Side-chain substitutions in a minibinder against a DUF3168 domain-containing protein

The binding site on the target, a DUF3168 domain-containing protein from Bacillaceae, posed a problem of mixed chemistry. Charged, polar and hydrophobic residues lay side by side on a short stretch of helix and loop, and a 72-residue helical minibinder had to accommodate them together. Nothing was measured in the laboratory: all structures were computed, and each effect was judged from the predicted interface.

Target sequence: MSALIEIQQALLQACRADGDLMVKVSGVFDHTPIDSSLPYIVIGEATETPLNTFEQQSLEVQSTIRIYSGEQGYSEAYDILQSLTNGLRHIDLPMQHFELVSLDYQSGAAVVEDATEEADNRQVQAIYRMIVQRV

Starting binder sequence: SLEEMRKEMEEEMEKILEEALEKGMSERETANVAFRRFREKGFDLENEEIMAIAREVTREGLKELEELRAAQ

A model of the two together, with the target as the first chain:
């Protein structure tokens, strides 16, 4: 019924398989790591919405992936964003009960919550919109 | 052992660097080829310790590639 757990695991595996991405980060996690070196990536929260039918054949999922960087500016985080998006652009996310119909980069934005005390840490939020179909 | 795995990955990386220089492969292409070949050789990149070695060997290889190209 829900695709969220399979999508999360598939995204984690796809990122970890991406050599271009993995050489730029210390790791990719499905949780906030306790003691990991910057930069790193967290596969974050997602929303799932059935597409407008009585038969649940398709789901729209928006996944948030967060990039954390320790640089003074955003160059490192934006470079990681580019590698992340490139690696996902033409990917086929292997899942057990779902098939990926489309994956689109929806947005990327710096998260500016408190610039006064955490100016040395940068966060970029990337949102990817997926359509999956039950198989 | 992990040390034996590292040596095997380093040997494969050397072959990949030769190909990268010959074919003019980008750093992106080279890194992706490295991970594909490590998997083809049977290294379990789902294992965190093995993955850490693969990342490190690949990073070192990409630095070497850059240095070799700058010397041209």
């Amino acid at each position: 019924m829900s695709a969220l757990i399979e999508i999360q695991q598939a995204l984690l595996q796809a990122c970890r398989a991406d050599g271009d991405l993995m050489v730029k980060v210390s790791g990719v996690f499905d949780h906030t790591p306790i003691d990991s070196s910057l930069p790193y990536i967290v596969i974050g929260e997602a929303t799932e919405t059935p597409l407008n039918t009585f038969e649940q054949q398709s789901l729209e999922v928006q996944s948030t992936i967060r990039i954390y960087s320790g640089e003074q500016g955003y160059s490192e985080a934006y470079d990681i964003l580019q590698s992340l998006t490139n690696g996902l652009r033409h990917i086929d996310l292997p899942m057990q009960h779902f098939e990926l119909v489309s994956l689109d980069y929806q947005s990327g934005a710096a998260v500016v919550e408190d610039a006064t005390e955490e100016a040395d840490n940068r966060q970029v939020q990337a949102i990817y919109r997926m359509i999956v179909q039950r198989v | 052992s992990l040390e034996e795995m590292r040596k095997e990955m380093e040997e494969e990386m050397e072959k990949i660097l030769e190909e990268a220089l010959e074919k003019g492969m980008s750093e992106r292409e080279t890194a992706n080829v490295a991970f594909r070949r490590f998997r083809e050789k049977g290294f379990d990149l789902e294992n965190e310790e093995i993955m850490a070695i693969a990342r490190e060997v690949t990073r070192e290889g990409l630095k070497e590639l850059e240095e070799l190209r700058a010397a041209q």

Each round modified the best design so far, called the parent. All substitutions were in the binder, and target residues are labelled as such.

Round 1 tested R55H in helix 3, where the arginine lay against target M22 and S26. With histidine swapped in, the design ended up a weaker predicted binder and was set aside. No reliable pose emerged, but histidine may have been too short to replace arginine.

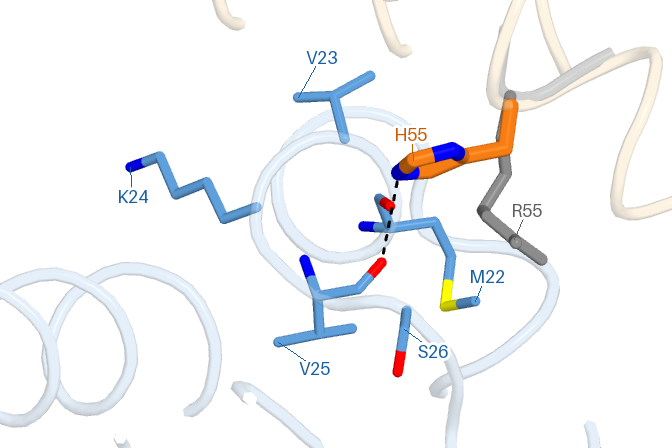
R55H beside target residues M22 to S26, with the old side chain gray, the new one orange and the target residues blue. The close-ups each come from a single predicted structure, whose polar contacts are dashed; the text counts only contacts that most of the models share.

Round 2 introduced E56A at a helix 3 position with no persistent target contact. The binder was predicted to engage the target about as before, and the parent was retained. Alanine also made no lasting contact, consistent with a position outside the interface.

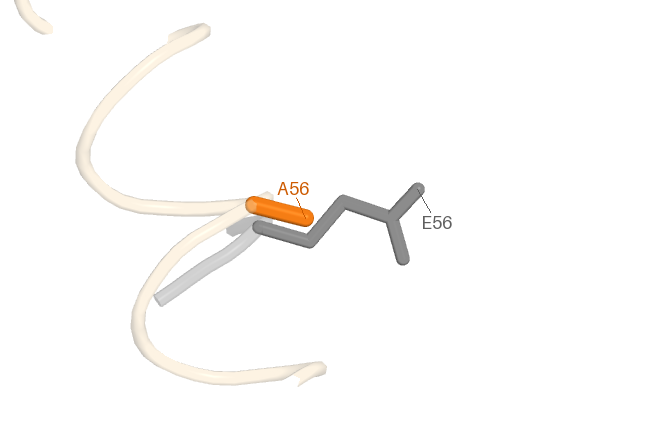
E56A, with no target residue near enough to be drawn.

Round 3 tested R59E in helix 3, where the arginine rested on target V23 and hydrogen-bonded to its backbone. The variant was expected to bind less avidly than the parent and was dropped. Its placement was uncertain. Glutamate cannot donate that hydrogen bond, and probably offered less nonpolar surface to the valine.

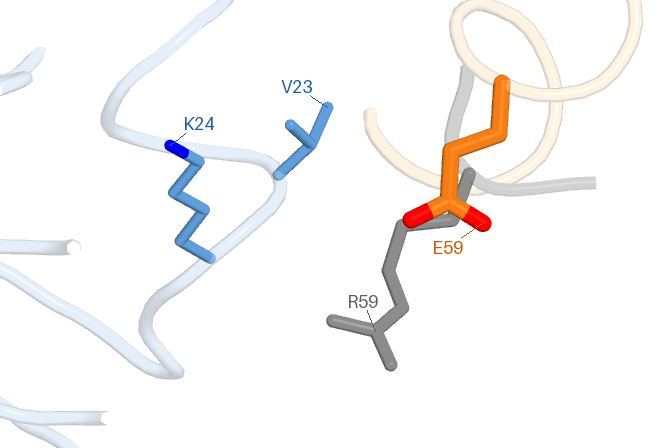
R59E beside target V23 and K24.

Round 4 combined K7A in helix 1 with M51L in helix 3. K7 had no regular target contact, whereas M51 touched target M22. When both were applied, predicted binding strengthened, and the variant became the parent. A7 stayed out of the interface, while L51 met target R16 as well as M22. Binder F35 gained contact with target A17, binder R39 bonded to that residue's backbone, and binder R28 lost target N86. Branched leucine plausibly fitted this surface better, although neither substitution was tested alone.

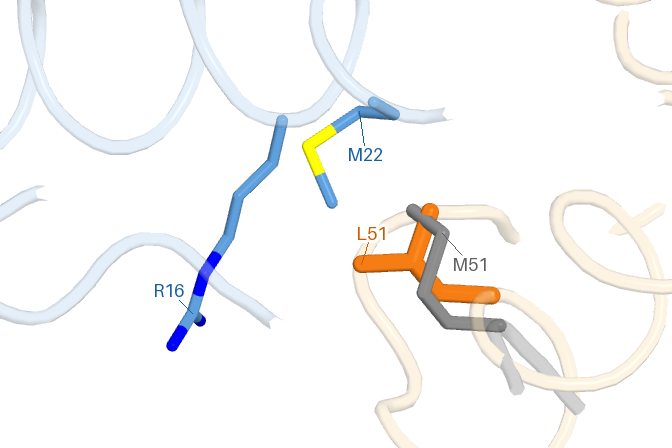
M51L beside target R16 and M22.

Round 5 paired F35N in helix 2 with E46W in the following loop. F35 had covered target A17, G19 and M22, and E46 had touched target Q13. The pair made a far looser predicted binder, which was discarded. No dependable pose was obtained, and either the missing phenyl ring or the bulky tryptophan could have been responsible.

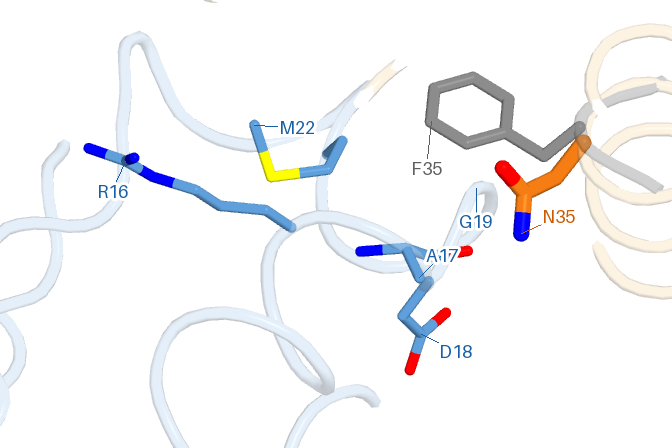
F35N overlaid on the parent's pose, beside target R16 to G19 and M22.

Round 6 tested R39A in helix 2, where the arginine hydrogen-bonded to the backbone of target A17. With alanine swapped in, predicted binding ended up much like that of the parent, which was kept. A39 made no persistent contact, suggesting that the bond had contributed little.

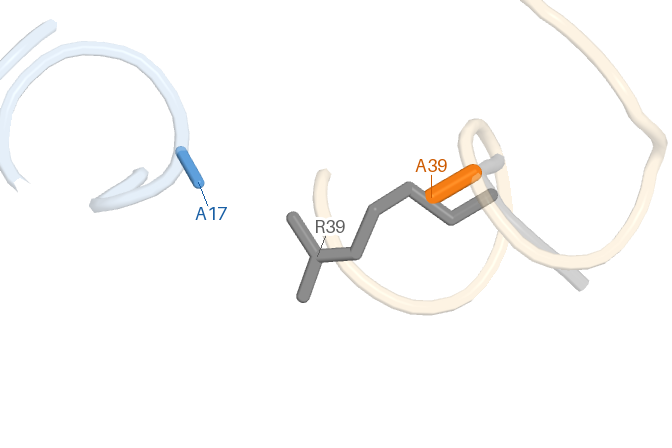
R39A beside target A17.

Round 7 introduced A31Q in helix 2, where the alanine sat against target G19. The binder was now predicted to bind far less readily and was rejected. It could not be placed with confidence. Glycine lets a neighbouring helix approach closely, so there was probably room for a methyl group but not for glutamine.

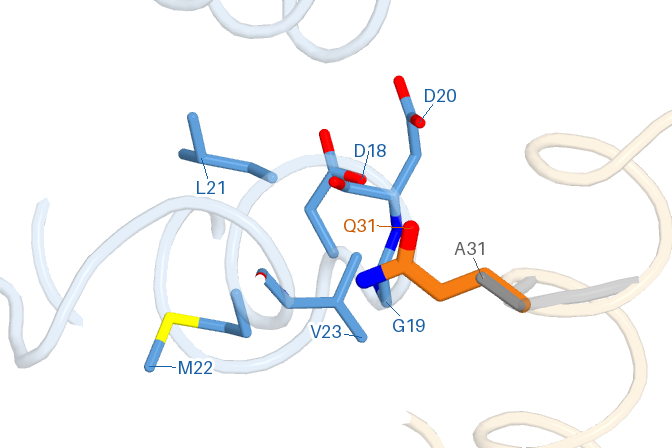
A31Q overlaid on the parent's pose, beside target D18 to V23.

Round 8 tested F35Y, adding a hydroxyl to the ring that covered target A17, G19 and M22. The variant was expected to bind far less avidly than the parent and was not kept. No clear binding mode emerged. The hydroxyl may have crowded the target or been buried without a partner.

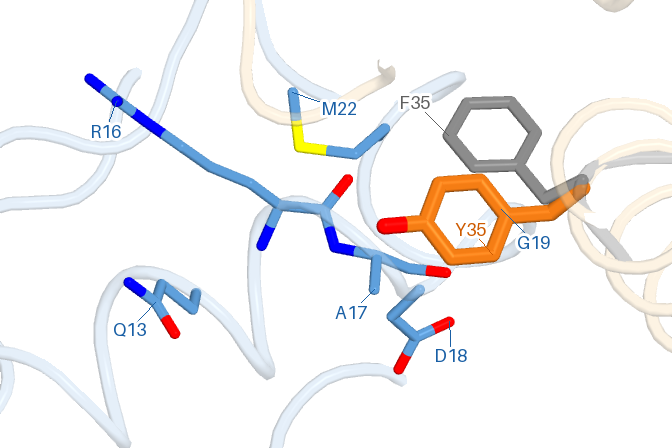
F35Y overlaid on the parent's pose, beside target Q13, R16 to G19 and M22.

Round 9 made the substitution E48A in helix 3, where the glutamate formed a salt bridge with target R16. When it was applied, modelled binding weakened, so the parent stood. The pose was unresolved, but loss of the charge pair was the simplest explanation.

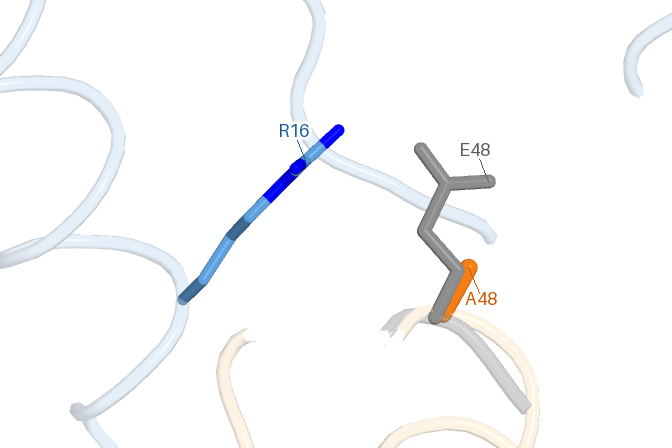
E48A overlaid on the parent's pose, beside target R16.

Round 10 tested L45Y in the loop, where the leucine had no lasting target contact. The substitution made a far tighter predicted binder, which became the parent. Y45 lay against target A17, while binder R39 lost its bond to that residue's backbone. The aromatic ring probably covered a small nonpolar surface that leucine had not reached, and the lost bond had already seemed dispensable in round 6.

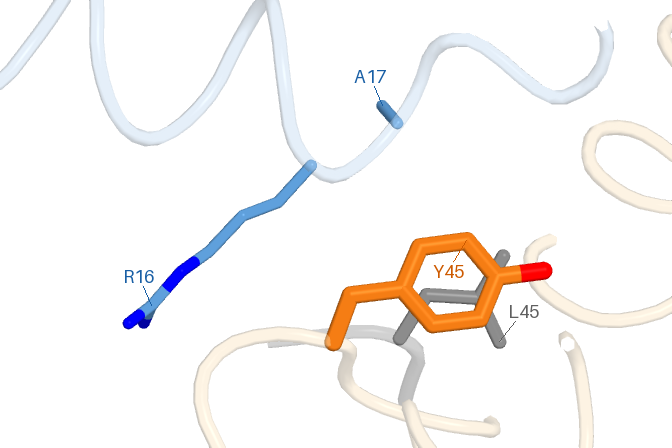
L45Y beside target R16 and A17.

Round 11 introduced R59I, replacing the arginine that touched target V23 and bonded to its backbone. With isoleucine swapped in, the design ended up a stronger predicted binder and was carried forward. I59 kept the contact without the hydrogen bond. Together with R59E, this suggested that nonpolar packing against the valine mattered more than the bond.

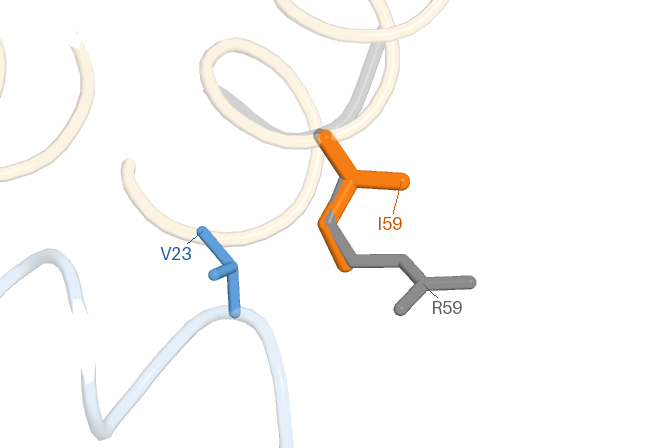
R59I beside target V23.

Round 12 combined R28L and A31Q in helix 2. R28 had leaned on target D20, and A31 on target G19 and V23. The binder was now predicted to bind far less readily, and the parent stayed. No trustworthy pose was found. Because A31Q alone had been very costly, the effect of R28L could not be discerned.

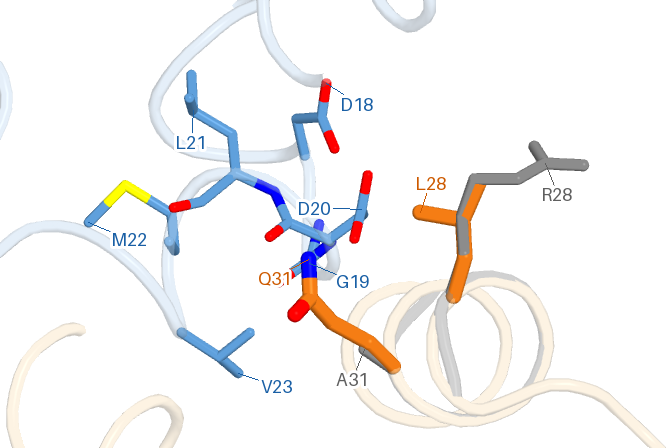
A31Q and R28L overlaid on the parent's pose, beside target D18 to V23.

Round 13 paired F35M with L51I. F35 had contacted target A17, G19 and M22, and L51 target R16 and M22. The variant was expected to bind far less avidly than the parent and was dropped. M35 kept the same partners, but I51 lost target M22. Binder T58 and L62 both left target V23, and binder E46 lost its hydrogen bond to target Q13. New contacts from binder R39 to target Q13 and binder E48 to target F29 apparently did not compensate, nor did a backbone hydrogen bond between binder Y45 and target R16. Both substitutions preserved hydrophobicity, so shape probably mattered, although their effects could not be separated.

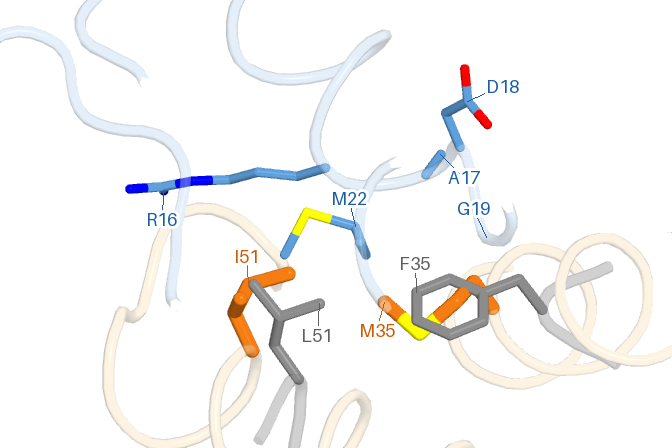
F35M and L51I beside target R16 to G19 and M22.

Round 14 combined Y45F and I59K, at positions touching target A17 and V23, respectively. When both were applied, computed binding weakened, and the parent was retained. F45 only grazed target R16 and A17, while K59 still met target V23. Binder F35 gained target D18, and binder R39 gained target A17. The cost may have come from a less settled ring, a charge beside the valine, or both.

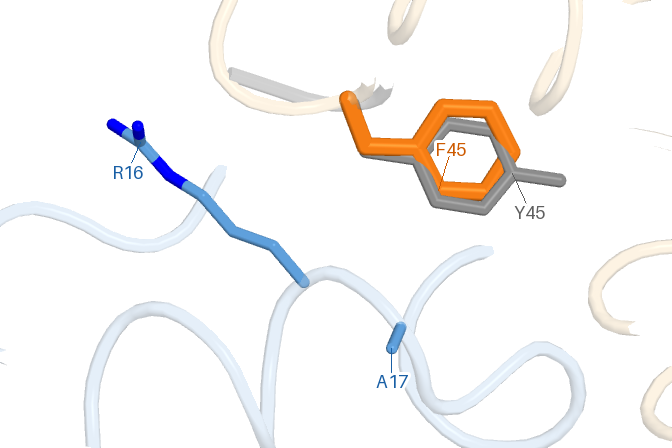
Y45F beside target R16 and A17.

Round 15 tested F35K, replacing the ring over target A17, G19 and M22. The substitution made a far looser predicted binder, which was discarded. Its position on the target was undefined. A flexible, charged chain was presumably a poor match for this nonpolar patch.

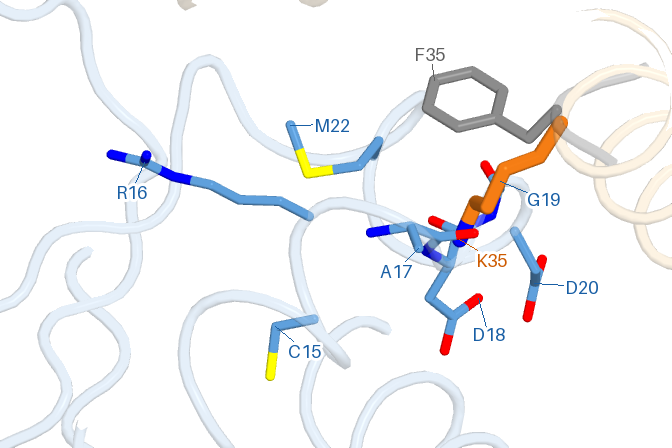
F35K overlaid on the parent's pose, beside target C15 to D20 and M22.

Round 16 introduced R55M. In this parent, the arginine lay against target M22 and hydrogen-bonded to the backbone of target M22 and V25. With methionine swapped in, the design ended up a far weaker predicted binder and was not kept. M55 touched target M22 and S26 without those bonds, and the binder shifted on the target. Arginine probably supplied a combination of reach and hydrogen-bond donors that neither methionine nor histidine could match.

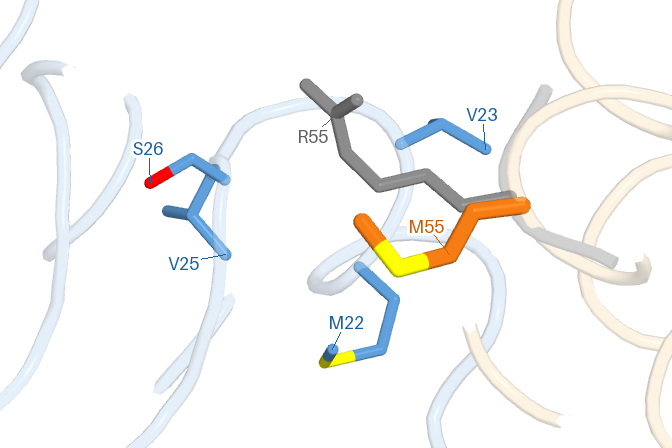
R55M beside target M22, V23, V25 and S26.

The best design overall came from round 11 and carried K7A, L45Y, M51L and R59I. It was predicted to bind far better than the starting design, with a confidently modelled interface.

Final binder sequence: SLEEMRAEMEEEMEKILEEALEKGMSERETANVAFRRFREKGFDYENEEILAIAREVTIEGLKELEELRAAQ

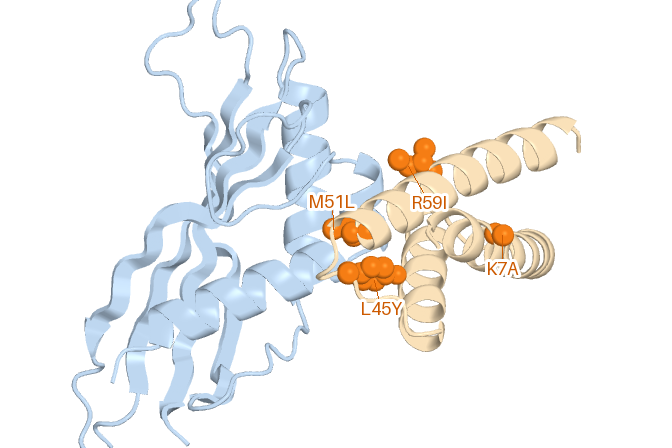
The final complex, with the target pale blue, the binder pale orange and side chains that differ from the start as orange spheres.

The predictions favored a closely fitted nonpolar center, with a small alanine at binder position 31 against target G19 and phenylalanine at 35 across target A17, G19 and M22. Around it, they favored tyrosine at 45 on target A17, isoleucine at 59 joining binder T58 and L62 on target V23, and probably leucine at 51 on target R16 and M22. The preferred polar anchors were glutamate at 48, paired with target R16, and arginine at 55, bonded to the target backbone. Binder N32 also bonded to the backbone of target G19 and D20, but was never varied. Binder positions 39 and 56 tolerated alanine. The predictions disfavored added bulk at 31, polar or charged groups at 35, loss of the acid at 48 or the arginine at 55, and charge at 59, particularly negative charge.